Interviewer: The target is a barstar (barnase inhibitor) domain-containing protein from Nocardioides: MSGLAPLLARRHPAGVYRWEAAYDVDQVASVVHAAHWSFHHVDGVAAATKRELLAALGVALEFPATYGQNLDALADLLDDLAGPTLLLWDEWGLLAREDERTFATLLQIFSERADDAVRPPFAVLLRGAGPEVVGLGLLD

The starting nanobody is: EVKLVESGGGLVQPGGSLRLSCAASGSSFGFWNIGWYRQTPGKQRDLVADITLLGTLNYGDSVKGRFTISRDNTKNTVYLQMNSLKPEDTAVYYCYGKNYRNTYYWGQGTQVTVSS

Backbone model:
Amino acid sequence: MSGLAPLLARRHPAGVYRWEAAYDVDQVASVVHAAHWSFHHVDGVAAATKRELLAALGVALEFPATYGQNLDALADLLDDLAGPTLLLWDEWGLLAREDERTFATLLQIFSERADDAVRPPFAVLLRGAGPEVVGLGLLD
Amino acid sequence: EVKLVESGGGLVQPGGSLRLSCAASGSSFGFWNIGWYRQTPGKQRDLVADITLLGTLNYGDSVKGRFTISRDNTKNTVYLQMNSLKPEDTAVYYCYGKNYRNTYYWGQGTQVTVSS
């Protein structure tokens, strides 16, 4: 799977990346779990607004019932992830085009969490069509 | 930690050009609003230009049409091309980054002097 193995082996830095591999979600989950990472998936078709995406993230990442479904709460709860975690966000471009401000804030939150070397690795893969994003690299 | 280092300032005659560079460190830097402010002695810092995540450009009114901001994804570097410089452009130019919590990070500044 394009670039996924080095990432999971920690030979490639964790972070936020575009990913173009066409494997189905169950195939990705199997590979990620075999590497002893947690795997979570967001389908962006059902998460095209701020409200929908924050709710979908809470479900996908298994946040507690006290999660307030806001960007500050998201940032705080990402700090509490217990182990290496990979999030696959399919069809990310819908939110990115409809709400650039929320999208930019989400990427900052994800990237700051991924940069935190004290905590377990955190990676987000953006898959599907989307706008050109400054600073967003391709995992290959 | 985010660190911003400016370069490219100097002395130039009216009508001249300079290009400022801002080298950024930190893996998340690419997702920040990044830009330039300038400050003359005794005054507040004024926005010169910035660029957002999706490439939206904002310019201060006094520099529109003369200055161009750009970003090099491969070098974590932001540039300010300054053309048709005027004496009133004389200032210390600061690179800045602004995160989603509205925290500003500033470089040390680089002096630009436009004088005959």

None of these binders has been made or tested, so all structures and binding effects are predictions.

Rate G to F at position 55, numbering sequentially along each chain: helps, hurts, or neutral?

Designer: Predicted neutral, so the starting design stays. In CDR2, G55 only grazes target V134, while phenylalanine rests against E132 and V134. The added contact brings no clear benefit here.

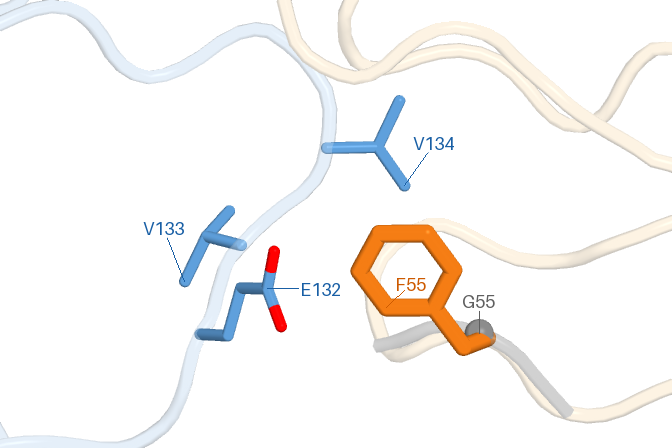
G to F at position 55, old side chain gray and new orange, with target E132, V133 and V134 in blue. In every panel, a dashed line is a polar contact in that particular model; a bond that most other predictions lack is treated as absent in the text.

Interviewer: Would S to G at position 28, L to I at 54 and Y to V at 100 help or hurt?

Designer: Hurt, by prediction. Originally, binder S28 hydrogen-bonds to target D115, L54 lies against target E100, P131 and V133, and Y100 covers target T105, Q108, I109 and E112. The mutant cannot be placed reliably, and no single change can be blamed.

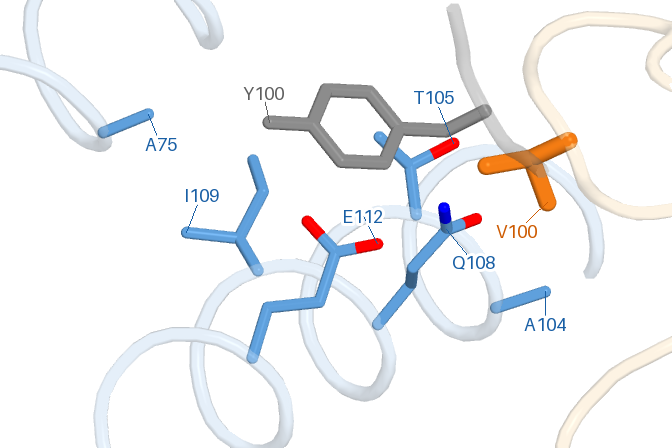
Y to V at position 100, near target T105, Q108, I109 and E112.

Interviewer: Would you keep or drop S to H at position 27 with F to N at 31?

Designer: Drop it; predicted binding suffers. In CDR1, S27 hydrogen-bonds to target D115, and F31 nestles among target V16, L107, S111, G135 and L136. Polar asparagine may suit that largely nonpolar patch poorly, but the changes come together and the mutant's placement is uncertain.

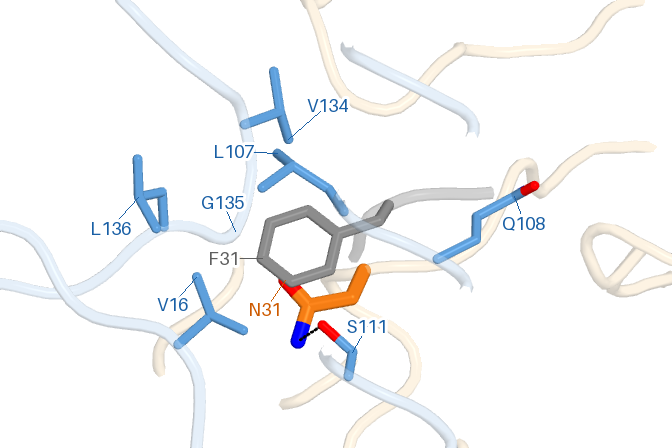
F to N at position 31, near target V16, L107, S111 and L136.

Interviewer: How do you rate F to W at position 31?

Designer: It hurts predicted binding. No dependable arrangement replaces the phenylalanine's fit beside target L107. Tryptophan is also aromatic, so its bulk may be the problem.

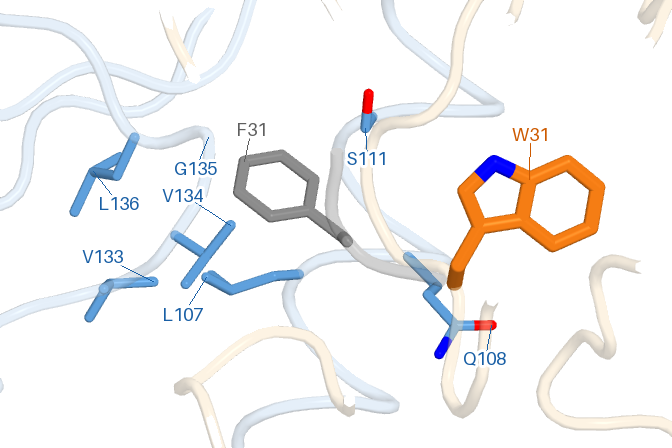
F to W at position 31, overlaid on the earlier pose, near target L107, Q108 and S111.

Interviewer: Would W to Q at position 32 help or hurt?

Designer: Hurt, the prediction says. W32 in CDR1 leans on target Q108, and with glutamine the binding mode is unclear. The broad ring probably offers packing that a slim polar chain cannot.

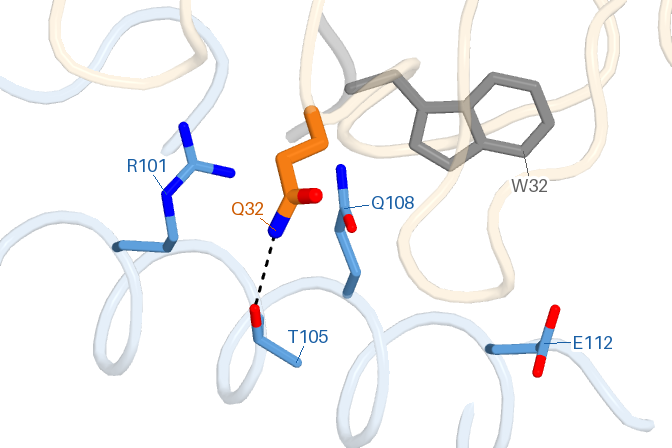
W to Q at position 32, near target T105 and Q108.

Interviewer: Keep or drop S to L at position 28 with T to V at 52?

Designer: Drop it; computed binding weakens. Both changes remove hydroxyls that hydrogen-bond to the target, S28 to D115 and T52 to E100. Either loss could matter, though the mutant's contacts remain unresolved.

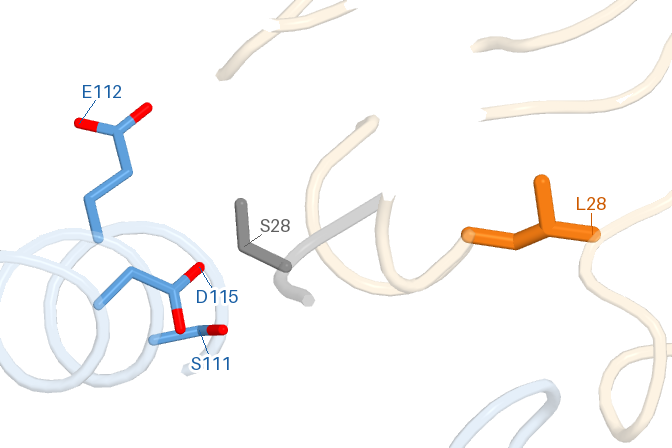
S to L at position 28, overlaid on the earlier pose, near target S111, E112 and D115.

Interviewer: Rate L to R at position 53.

Designer: It is predicted to hurt. L53 in CDR2 touches target F103, A104 and V133 and shares a backbone hydrogen bond with V134. The mutant finds no convincing fit, perhaps because this nonpolar spot disfavors a long, charged chain.

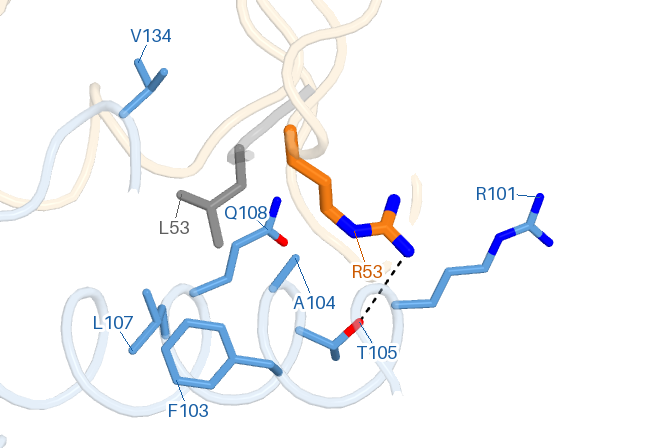
L to R at position 53, near target F103, A104 and V134.

Interviewer: Would Y to W at position 100 help or hurt?

Designer: Help, by prediction, making this the best design so far. This CDR3 residue retains target T105, Q108 and I109 and its backbone hydrogen bond to Q108. The larger ring also reaches target D72 and A75, and a hydrogen bond forms with E112. That apparently outweighs losing the bonds from binder S27 and S28 to target D115.

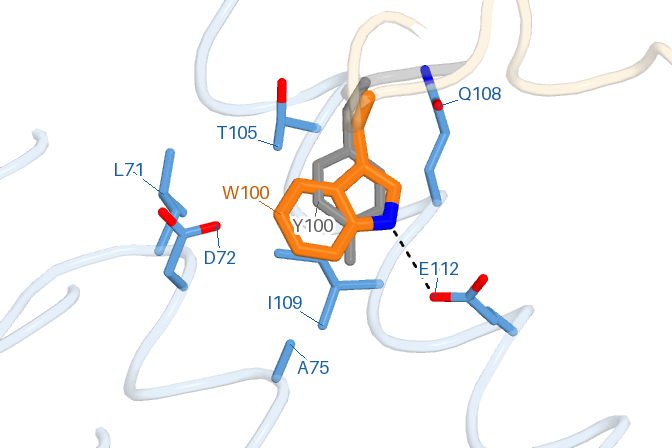
Y to W at position 100, near target D72, A75, Q108 and E112.

Interviewer: Would you keep S to N at position 28 with G to F at 55?

Designer: Keep it; predicted binding improves, and both carry forward. Binder N28 brushes target D115 where serine has no steady contact, F55 lies against target E132 and V134, and binder T56 gains a hydrogen bond to target E100. F55 alone is neutral in the starting design, so the credit is unclear.

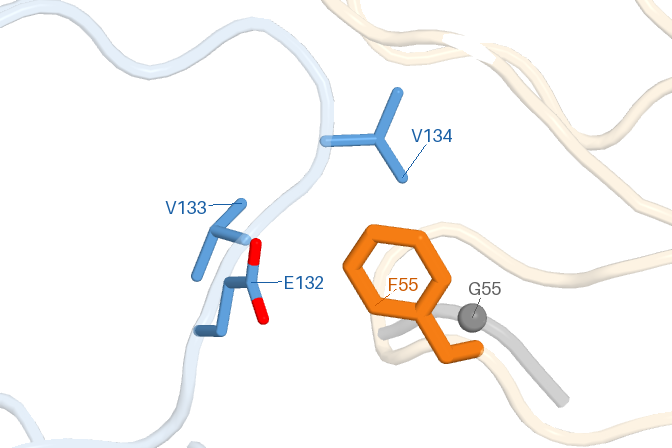
G to F at position 55, near target E132, V133 and V134.

Interviewer: Rate W to M at position 100.

Designer: It hurts badly in the prediction. W100 spans target helix residues from L71 to E112, whereas the mutant has no trustworthy placement. Flexible methionine presumably cannot replace the broad ring and its hydrogen-bond donor.

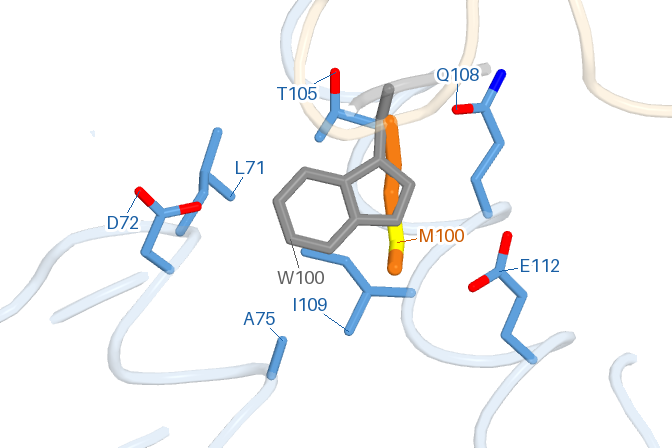
W to M at position 100, near target L71, A75, I109 and E112.

Interviewer: Would N to P at position 33, L to A at 53 and T to V at 103 help or hurt?

Designer: Help, as modelled, and all three join the best design so far. Binder A53 gives up leucine's packing but keeps the backbone bond to target V134. Binder positions 33 and 103 make no steady target contact before or after, so the contacts don't explain the gain.

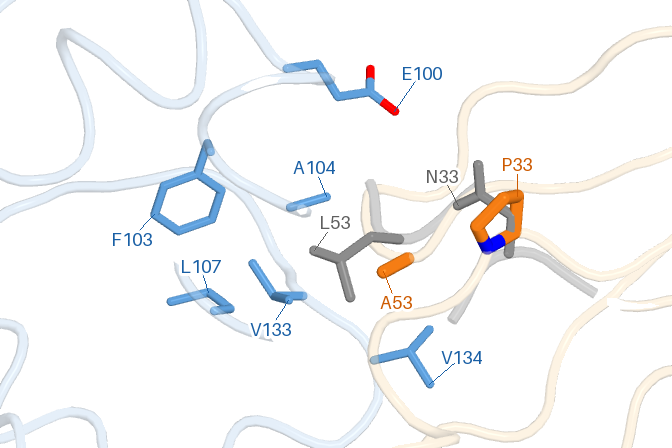
L to A at position 53 and N to P at 33, with target F103, A104, V133 and V134.

Interviewer: Keep or drop N to L at position 28, A to L at 53 and W to Y at 100?

Designer: Drop it; predicted binding suffers greatly. In the best design so far, N28 hydrogen-bonds to target S111, which leucine's side chain cannot do. Binder Y100 loses target L71, D72 and A75, while L53 regains its old packing. Their individual effects are entangled.

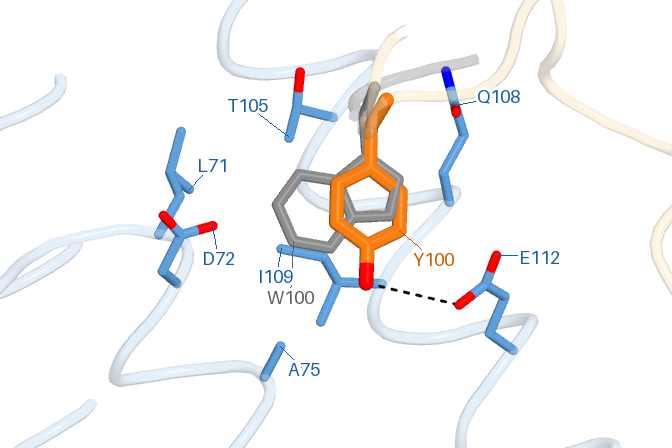
W to Y at position 100, near target L71, D72, A75 and E112.

Interviewer: Rate L to D at position 54.

Designer: It hurts predicted binding severely. Binder L54 sits against target A96, E100, F103, P131 and V133. Aspartate puts a negative charge beside E100, and repulsion is a likely cause. The binder shifts, losing hydrogen bonds from its F31, T52 and A53.

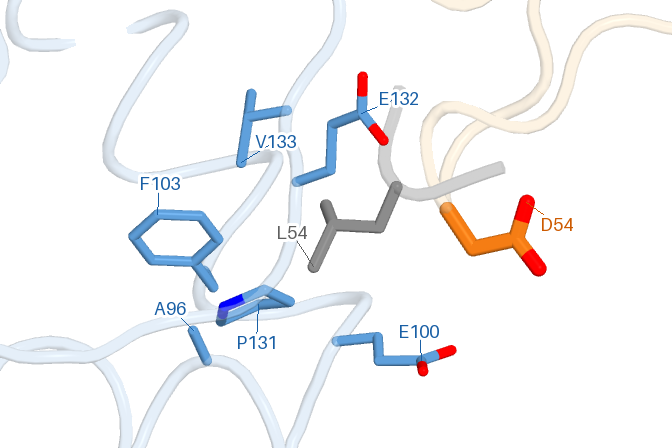
L to D at position 54, near target A96, E100, F103 and V133.

Interviewer: Would W to Y at position 100 alone help or hurt?

Designer: Hurt, by prediction. Tyrosine preserves the hydrogen bonds to target Q108 and E112 but misses L71, D72 and A75, suggesting that tryptophan's reach matters. The loss is smaller than with binder L28 and L53 added, so that pair seems to cost something too.

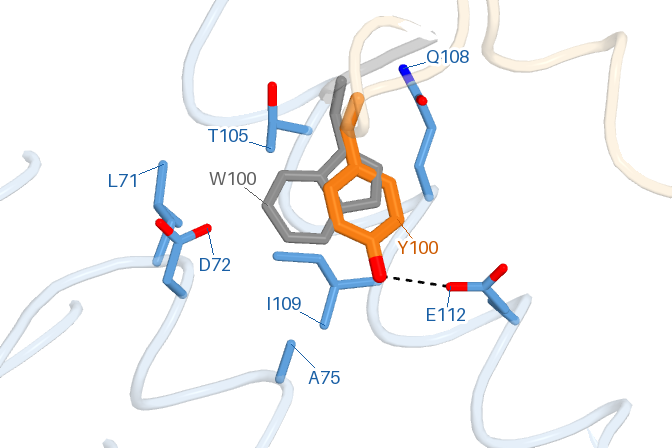
W to Y at position 100, near target L71, D72, A75 and Q108.

Interviewer: Keep or drop N to D at position 28, T to W at 52 and W to L at 100?

Designer: Drop it; expected binding falls sharply. The original residues hydrogen-bond to target S111, E100 and E112, respectively, and no credible complex emerges for the mutant. Added charge near acidic residues, crowding or the lost ring could each contribute.

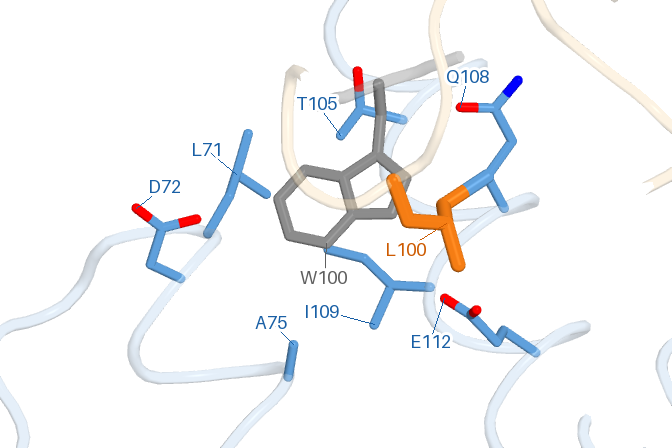
W to L at position 100, near target A75, Q108, I109 and E112.

Interviewer: Rate G to R at position 30 with A to Y at 53.

Designer: The pair is predicted to hurt greatly. Binder position 30 only skims the target either way. Y53 meets target E100, R101 and A104 but loses the backbone bond to V134, and binder T52, L54 and F55 lose contacts too. Tyrosine may be displacing CDR2, though arginine could share the blame.

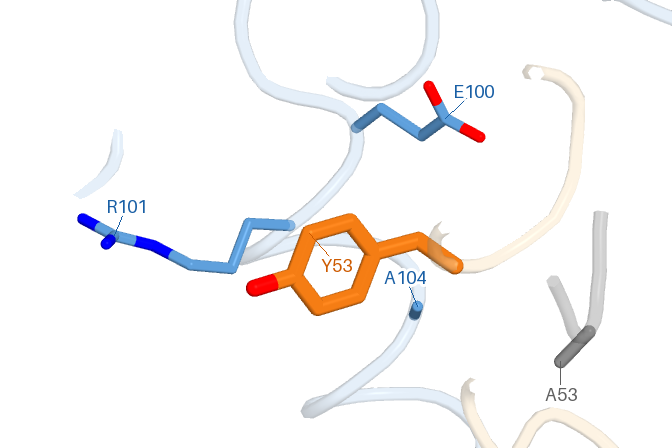
A to Y at position 53, the old binder overlaid on the new pose, near target E100, R101 and A104.

Interviewer: Would N to W at position 28 with F to I at 55 help or hurt?

Designer: Hurt a lot, as computed. Binder N28 contacts target S111 and E112, and F55 contacts target E132 and V134, but neither replacement engages steadily. Binder T52 also loses its bond to target E100.

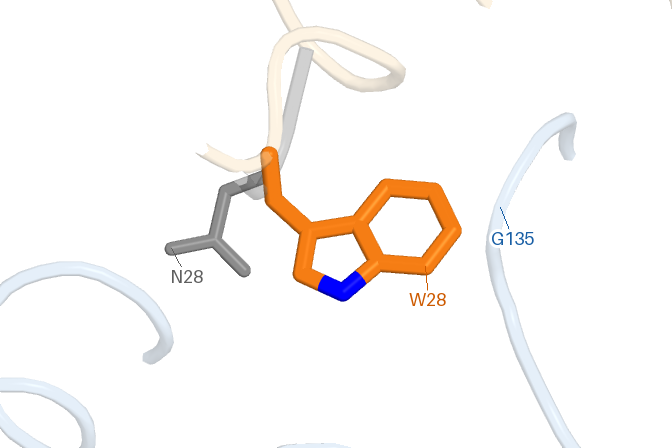
N to W at position 28, the old binder overlaid on the new pose, with target G135.

Interviewer: Would you keep or drop Y to D at position 104?

Designer: Keep it; predicted binding improves. Neither residue at this CDR3 position has a steady partner on the target, so the contacts offer no explanation.

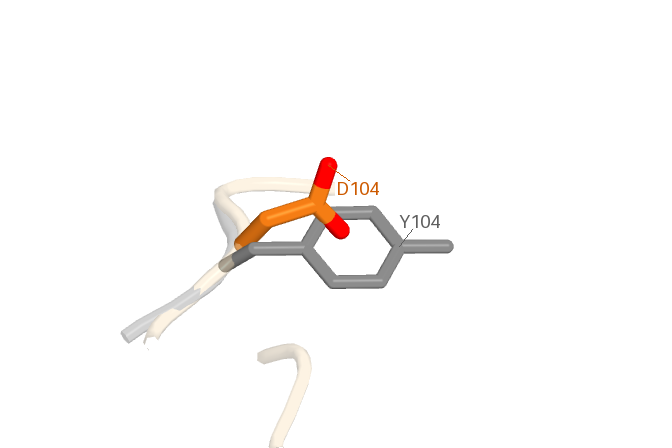
Y to D at position 104, with no target residue close enough to draw.

Interviewer: Which design is best overall?

Designer: That mutant, predicted to bind far better than the start. It carries N28, P33, A53, F55, W100, V103 and D104: EVKLVESGGGLVQPGGSLRLSCAASGSNFGFWPIGWYRQTPGKQRDLVADITALFTLNYGDSVKGRFTISRDNTKNTVYLQMNSLKPEDTAVYYCYGKNWRNVDYWGQGTQVTVSS

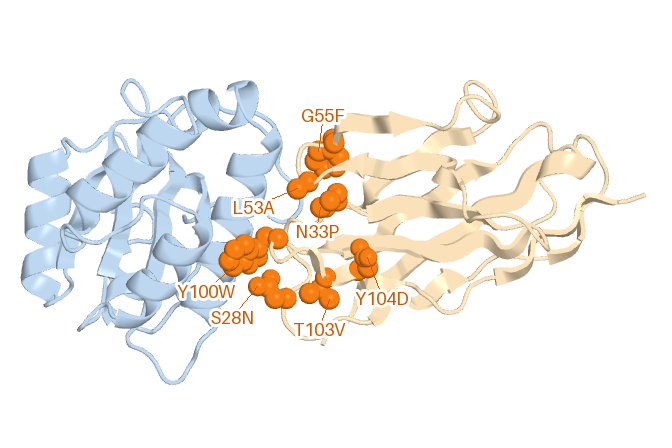
The final complex, target pale blue and binder pale orange, with side chains that differ from the start as orange spheres.

Interviewer: What does this target want from a binder?

Designer: The predictions favor aromatic rings against its helices: tryptophan at binder position 100, reaching target L71, D72 and A75, phenylalanine at 31 beside target L107, and tryptophan at 32 on target Q108. Binder R101 adds a salt bridge to target E112.

In CDR2, they favor T52 and T56 hydrogen-bonding to target E100, with nonpolar L54 and aromatic F55 along the target loop from P131 to V134. Alanine suffices at binder position 53, where the backbone bonds to target V134. Asparagine at 28 fares better than its replacements, though only in combined changes.

They disfavor negative charge at binder position 54, arginine and probably tyrosine at 53, a larger ring at 31, glutamine at 32 and smaller side chains at 100.